A minibinder against an ATP-dependent zinc protease

The target was an ATP-dependent zinc protease from Nitrosomonas sp., or possibly one domain of it.

Target sequence: MLEKNDSENLPEAIQDSAKKTCSCDSNLDEETKKKLSDITETRTKTLLGGIENVFLDPPGMEFSARIDTGAQTSSLNALDIVEFERDGKPFVKFNLIHPFTGDKLELTRRLRRHVRIKGRGGRESHRRPVVKIRVVLADIDEQINFTLEDRSRFKHQILIGRNLLQDLAIVDVSRRNVATPKTENSDTASEIK

Starting binder: SMSALERAARRFLRKYKRLLKFKRGIENVRFLAKQRFKELGLEKLFDEFMEIFMEVYEEAKAQ

Predicted starting complex, target first:
Amino acid sequence: MLEKNDSENLPEAIQDSAKKTCSCDSNLDEETKKKLSDITETRTKTLLGGIENVFLDPPGMEFSARIDTGAQTSSLNALDIVEFERDGKPFVKFNLIHPFTGDKLELTRRLRRHVRIKGRGGRESHRRPVVKIRVVLADIDEQINFTLEDRSRFKHQILIGRNLLQDLAIVDVSRRNVATPKTENSDTASEIK
Amino acid sequence: SMSALERAARRFLRKYKRLLKFKRGIENVRFLAKQRFKELGLEKLFDEFMEIFMEVYEEAKAQ
Repeated sequence: MLEKNDSENLPEAIQDSAKKTCSCDSNLDEETKKKLSDITETRTKTLLGGIENVFLDPPGMEFSARIDTGAQTSSLNALDIVEFERDGKPFVKFNLIHPFTGDKLELTRRLRRHVRIKGRGGRESHRRPVVKIRVVLADIDEQINFTLEDRSRFKHQILIGRNLLQDLAIVDVSRRNVATPKTENSDTASEIK
Repeated sequence: SMSALERAARRFLRKYKRLLKFKRGIENVRFLAKQRFKELGLEKLFDEFMEIFMEVYEEAKAQ
């Protein structure tokens, strides 16, 4: 990003057309002007549908996600999970599934911890690794913990829980893609074309 | 002096500058703006806002 001298080619035409200093503002009532001054205020929570597109980094891609206020933590579909140690620090290697091609995308992340999921009627707890990944969802940009598990049975590879939603969002489960657009190539068919 | 819509557009640009770095960043910002204008009851101004926003955004990119 560069700061540039702005005295080169600014006579007037470009400046006038770019500034939009039209008199239409004089026709707006005071209530409307006040509302516009609040356009970036975060007094209300972000409205999300039950399904939204989220950006994950890594891998730097968008995925469809179920938005689930009933879940405390978020989950990510991960296959071929291998834990290992490097220089005395724990890591986990796993594959994500590319949402359009189905190809495996290998990631390596620091292993933050494990969580235990108690099986119904079973004796054995199921341990799942936890990693931290940056999520961009609508106007929310946070690094959050994701539990890694095989979610291949579910339509949406990502579940977003309260560890992202708390204090930030309101969810209308009857709607989809309220705050994030659908991908251009996967309209209503929900398939790669 | 700037109009109220242009001031709002410049505020929106500043707030969502990082989002605009992604491939579909413009599309995402448009959806956020549409949602916000609906919340404020200003839906009739949304198209004009987006025209002004795009001009401000292109101006900022040209620098």

Every structure was computed rather than measured, and each verdict on binding is a prediction drawn from a modelled interface.

The first variant, Arg24→Asn/Glu55→Leu, was predicted to bind worse than the starting binder, which remained the incumbent. From a binder loop, Arg24 had formed a salt bridge with target Glu62 and a hydrogen bond to the backbone of target Lys182. Short, neutral asparagine cannot supply that charge pairing. Binder Glu55, in helix 3, had no lasting contact, and the variant could not be placed reliably.

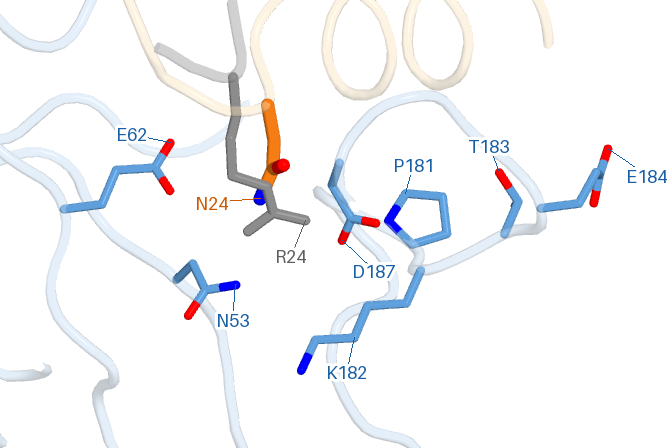
Arg24→Asn near target Glu62, Lys182 and Thr183, with the old side chain gray, the new one orange and target residues blue. Throughout, dashed lines are the polar contacts of just the one model drawn; the description keeps to bonds found in a majority of the models.

Ala4→Pro/Arg24→Phe also gave worse predicted binding, with an uncertain position on the target. In binder helix 1, the Ala4 backbone had hydrogen-bonded to target Asp25. Proline lacks an amide hydrogen and phenylalanine lacks arginine's charge, so either mutation could have removed a polar link.

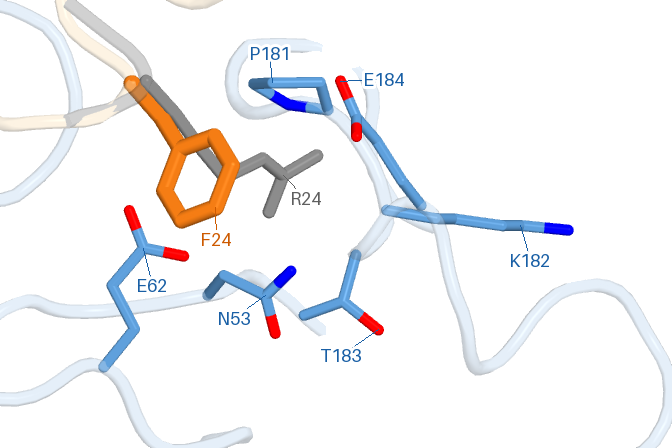
Arg24→Phe, overlaid on the earlier pose, near target Glu62 and Lys182.

For Arg24→Gly/Phe31→Tyr, the prediction was again worse, and no dependable complex emerged. Phe31, in binder helix 2, had lain along target residues Val178 to Pro181, where an added hydroxyl may have fitted poorly. Loss of Arg24 was common to all the variants so far, which suggested that it mattered, although it never changed alone.

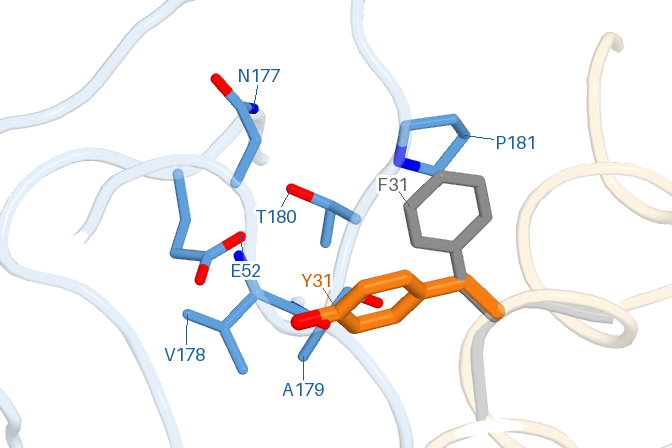
Phe31→Tyr, overlaid on the earlier pose, beside target Val178 to Pro181.

The charge reversals Arg11→Glu/Glu48→Lys were predicted to bind worse. Binder Arg11, in helix 1, had only grazed target Leu36, Ser37 and Thr40, while binder Glu48, in helix 3, had brushed target Cys24. These faint contacts did not explain the result, and the new geometry was uncertain.

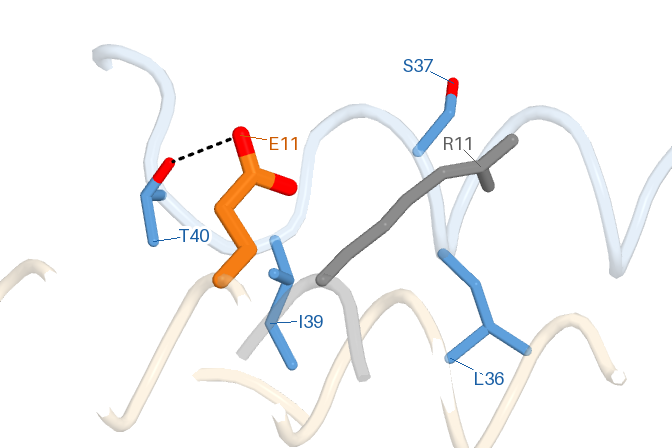
Arg11→Glu near target Leu36, Ser37 and Thr40.

Worse predicted binding also followed Phe12→Asn/Arg36→Pro. Both binder residues had rested on target Ile39, and Arg36 had hydrogen-bonded to the target backbone at Asp38 and Ile39. No trustworthy arrangement was found, but asparagine probably removed nonpolar cover, and proline, unable to donate those bonds, may also have distorted helix 2.

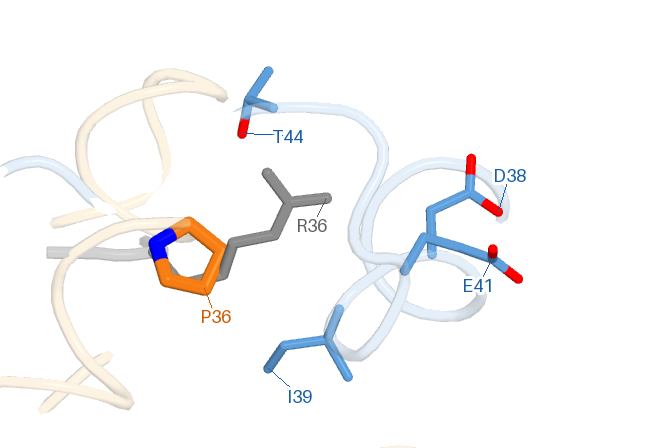
Arg36→Pro, overlaid on the earlier pose, beside target Asp38 and Ile39.

Lys23→Gln/Glu51→Leu was predicted to bind far better and became the incumbent. Neither position, in the loop and helix 3 respectively, held a steady target contact before or after. The binder shifted, however: its Arg7 gained a salt bridge with target Asp25, its Arg11 settled against target Ser37, and its Leu19 met target Phe55. The benefit was presumably indirect and could not be assigned to either mutation.

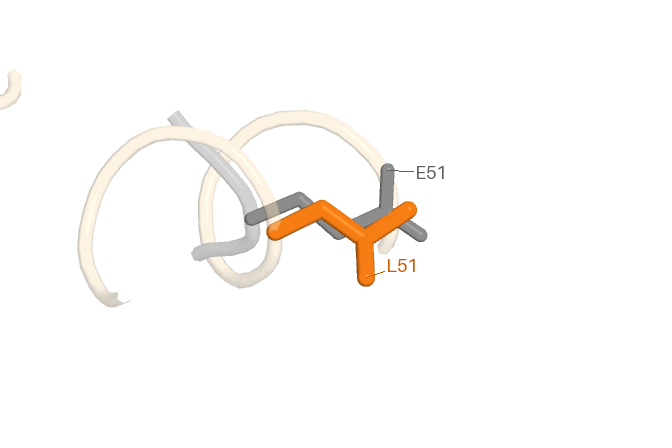
Glu51→Leu, with no target residue near enough to be drawn.

Against this incumbent, Leu19→Tyr/Phe22→Gln/Phe31→Leu was expected to bind far worse. Binder Leu19 and the loop residue Phe22 had shared target Phe55, while binder Phe31 had covered target Val178 to Pro181. Removing both phenyl rings and enlarging residue 19 plausibly disturbed both patches, though the model was too uncertain to show it.

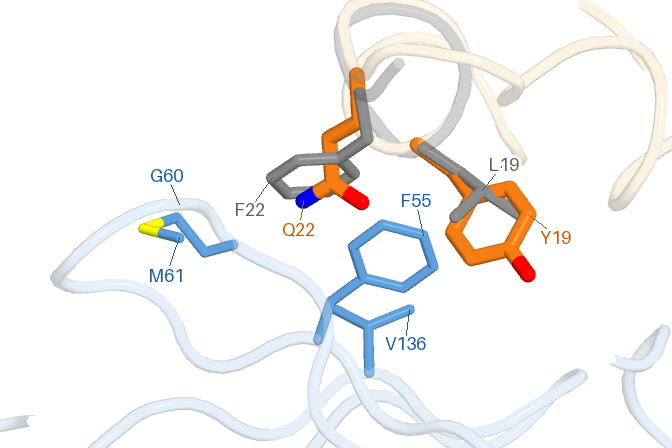
Phe22→Gln and Leu19→Tyr, overlaid on the earlier pose, near target Phe55, Gly60 and Val136.

Ala8→Val/Arg18→Asn/Phe22→Glu likewise came out far worse in prediction, without a settled placement. Binder Ala8 had fitted against target Leu36 and Ile39, where branched valine might crowd. Replacing binder Arg18 removed a like charge beside target Arg134, but also a side chain that leaned on it. Glutamate at position 22 offered a charge where target Phe55 had met a ring.

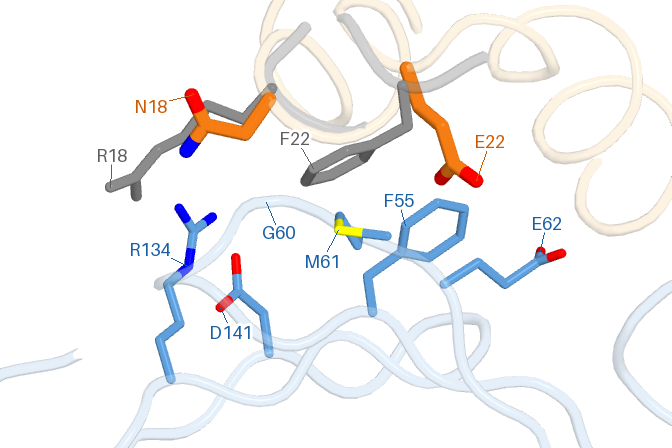
Phe22→Glu and Arg18→Asn, overlaid on the earlier pose, near target Phe55, Arg134 and Asp141.

With Phe22→Leu/Asn28→Ala, computed binding was far worse. Binder Phe22 had touched target Phe55 and Gly60, and Asn28, in binder helix 2, had contacted target Phe55 and Pro181. Shrinking both may have left Phe55 poorly covered, although the new contacts could not be established.

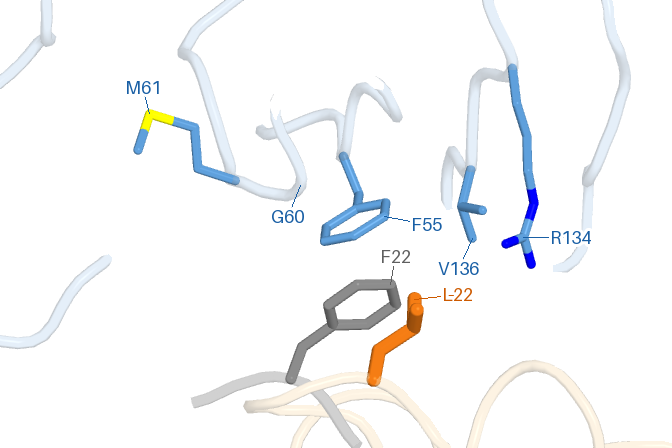
Phe22→Leu near target Phe55, Gly60 and Val136.

Phe31→Glu/Leu32→Phe/Leu42→Glu was predicted to bind far worse and yielded no credible complex. Leu42, in binder helix 3, had nestled against target Thr32, Lys35 and Leu36. Glutamate there and at position 31 would be costly to shield from water. The bulkier ring replacing binder Leu32, beside target Ala138 and Asp139, could also have contributed.

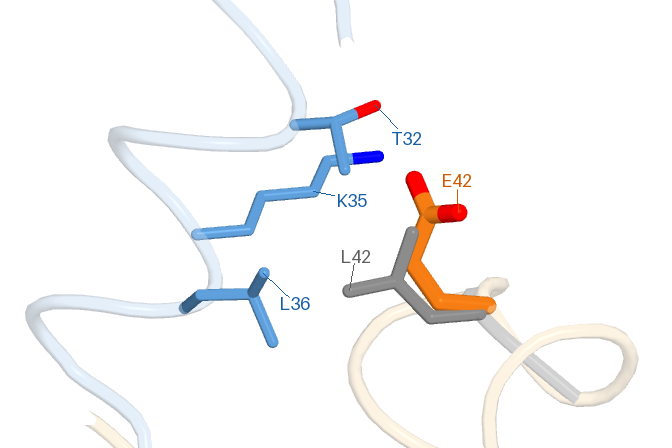
Leu42→Glu, overlaid on the earlier pose, beside target Thr32, Lys35 and Leu36.

The prediction for Leu5→Tyr/Phe31→Glu was also far worse, with the binder's position unresolved. This again suggested that a carboxylate suited the largely nonpolar target stretch from Val178 to Pro181 poorly. Yet binder Leu5 had contacted target Leu36, so the larger tyrosine could have shared the blame.

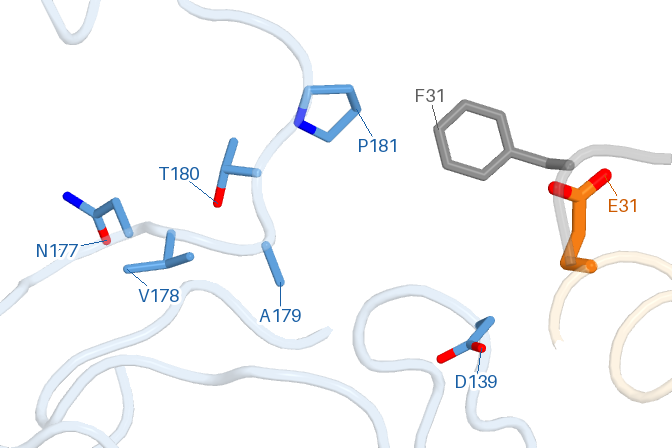
Phe31→Glu beside target Val178 to Pro181.

Phe22→Leu/Glu27→Arg/Gln35→Lys was modelled as binding worse. Binder Leu22 still touched target Phe55 and reached Val136 in place of Gly60. In helix 2, Arg27 added a salt bridge with target Glu62, while residue 35 stayed marginal. However, binder Leu19 left target Phe55, and binder Arg24 lost its hydrogen bonds to the target backbone at Pro181 and Lys182. Those losses apparently outweighed the new charge pair.

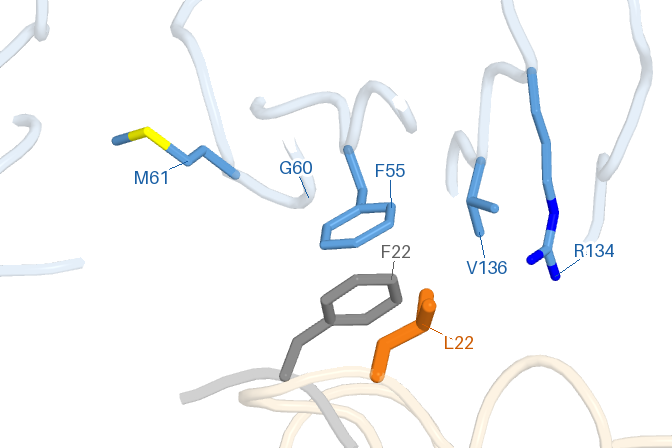
Phe22→Leu with target Phe55, Gly60, Arg134 and Val136.

Far worse binding was predicted for Leu5→Met/Lys15→Asn/Leu19→Glu, all in helix 1. Binder Lys15 had lain against target Thr40 and hydrogen-bonded to its backbone, a reach that asparagine may lack. Glutamate replaced a nonpolar partner of target Phe55, whereas methionine kept a nonpolar side chain for target Leu36. Without a reliable structure, the cause stayed open.

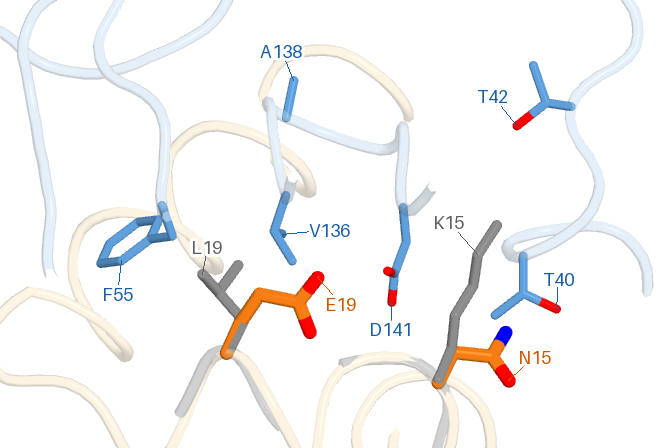
Lys15→Asn and Leu19→Glu, overlaid on the earlier pose, near target Thr40 and Phe55.

Asn28→Tyr/Leu40→Ile was predicted to bind better, and both mutations were carried forward. Binder Tyr28 kept the contacts with target Phe55 and Pro181, extended to Asn53, Glu62 and Thr180, and hydrogen-bonded to Glu62. Binder Ile40, in helix 2, preserved leucine's packing and backbone hydrogen bond with target Lys35, making tyrosine the likelier contributor. Elsewhere, binder Arg18 gained a salt bridge with target Asp141 and binder Phe22 reached target Val136, while binder Arg24 and Leu32 gave up some contacts.

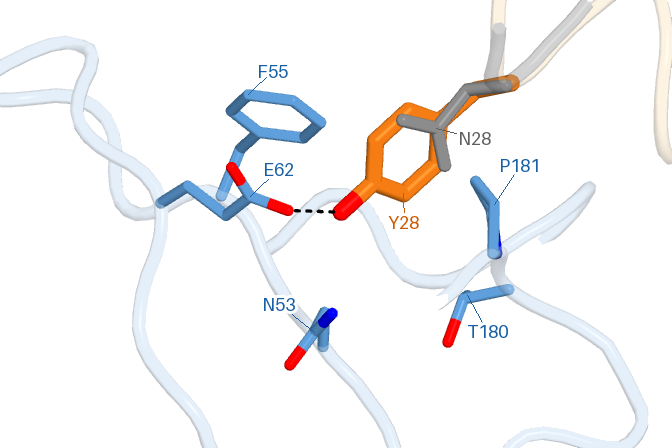
Asn28→Tyr among target Asn53, Phe55, Glu62, Thr180 and Pro181.

On that background, Tyr16→Phe/Glu27→Arg/Gln35→Lys gave better predicted binding and became the incumbent. Binder Phe16, in helix 1, stayed against target Asp139. Binder residue 27 traded contact with target Pro181 for a hydrogen bond to the Lys182 backbone and a salt bridge with Glu191. Binder Arg24 and residue 35 lost hydrogen bonds to the target backbone, at Lys182 and Val178 respectively. A positive residue 27 plausibly suited its acidic neighbour, but the same mutations at 27 and 35 had fared worse alongside Phe22→Leu, so context seemed to matter.

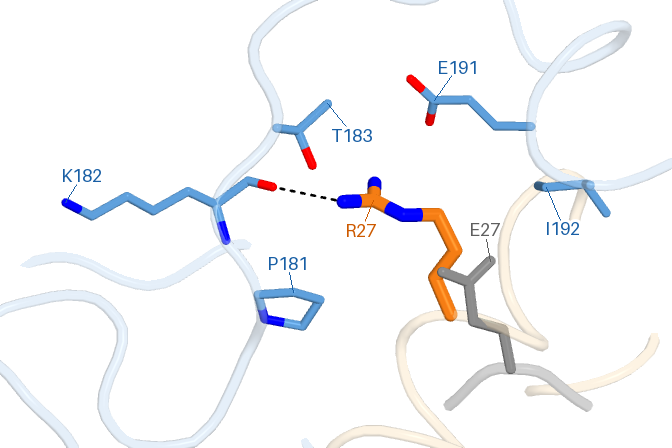
Glu27→Arg near target Pro181, Lys182 and Glu191.

Phe22→Ile/Arg24→Met/Ile40→Val was predicted to bind far worse. Binder Ile22 retained target Phe55 but lost Asp57, Gly60 and Val136. Binder Met24 found no steady partner, where arginine had formed salt bridges with target Glu62 and Glu191. Binder Val40 kept its backbone hydrogen bond to target Lys35 but no longer packed there. Binder Ala8 and Leu19 also lost contacts, suggesting a wider loosening.

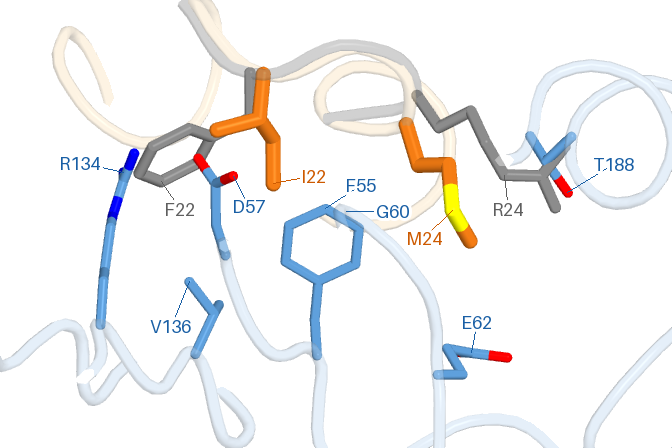
Arg24→Met and Phe22→Ile, with the old binder overlaid on the new pose, near target Phe55, Glu62 and Val136.

The best design carried Tyr16→Phe/Lys23→Gln/Glu27→Arg/Asn28→Tyr/Gln35→Lys/Leu40→Ile/Glu51→Leu. Its interface was modelled with confidence, and it was predicted to bind far better than the starting binder.

Final binder: SMSALERAARRFLRKFKRLLKFQRGIRYVRFLAKKRFKEIGLEKLFDEFMLIFMEVYEEAKAQ

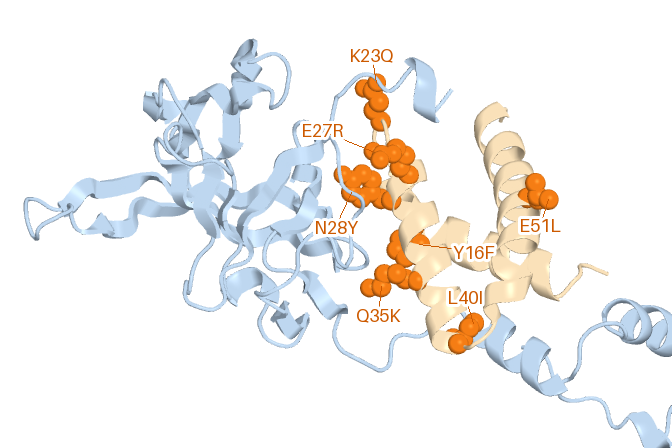
The whole final complex, with the target pale blue, the binder pale orange and side chains that differ from the start as orange spheres.

The predictions favored a binder that covered the target's nonpolar patches closely. Binder Leu19, Phe22 and Tyr28 surrounded target Phe55, with tyrosine also offering a hydrogen bond to target Glu62, and binder Phe31 lay along target Val178 to Pro181. Target Leu36 and Ile39 were met by the binder's small Ala8 and hydrophobic Leu5, Phe12, Phe37, Leu42 and Phe49. Around these patches, long positive side chains were favored: binder arginines 7, 18, 24 and 27 paired with target carboxylates, and binder Lys15 and Arg36 hydrogen-bonded to the target backbone. Although mutations were never tested singly, the predictions argued against replacing Arg24, Phe22 or Phe31, putting glutamate at hydrophobic contacts, or introducing proline into the contacting helices.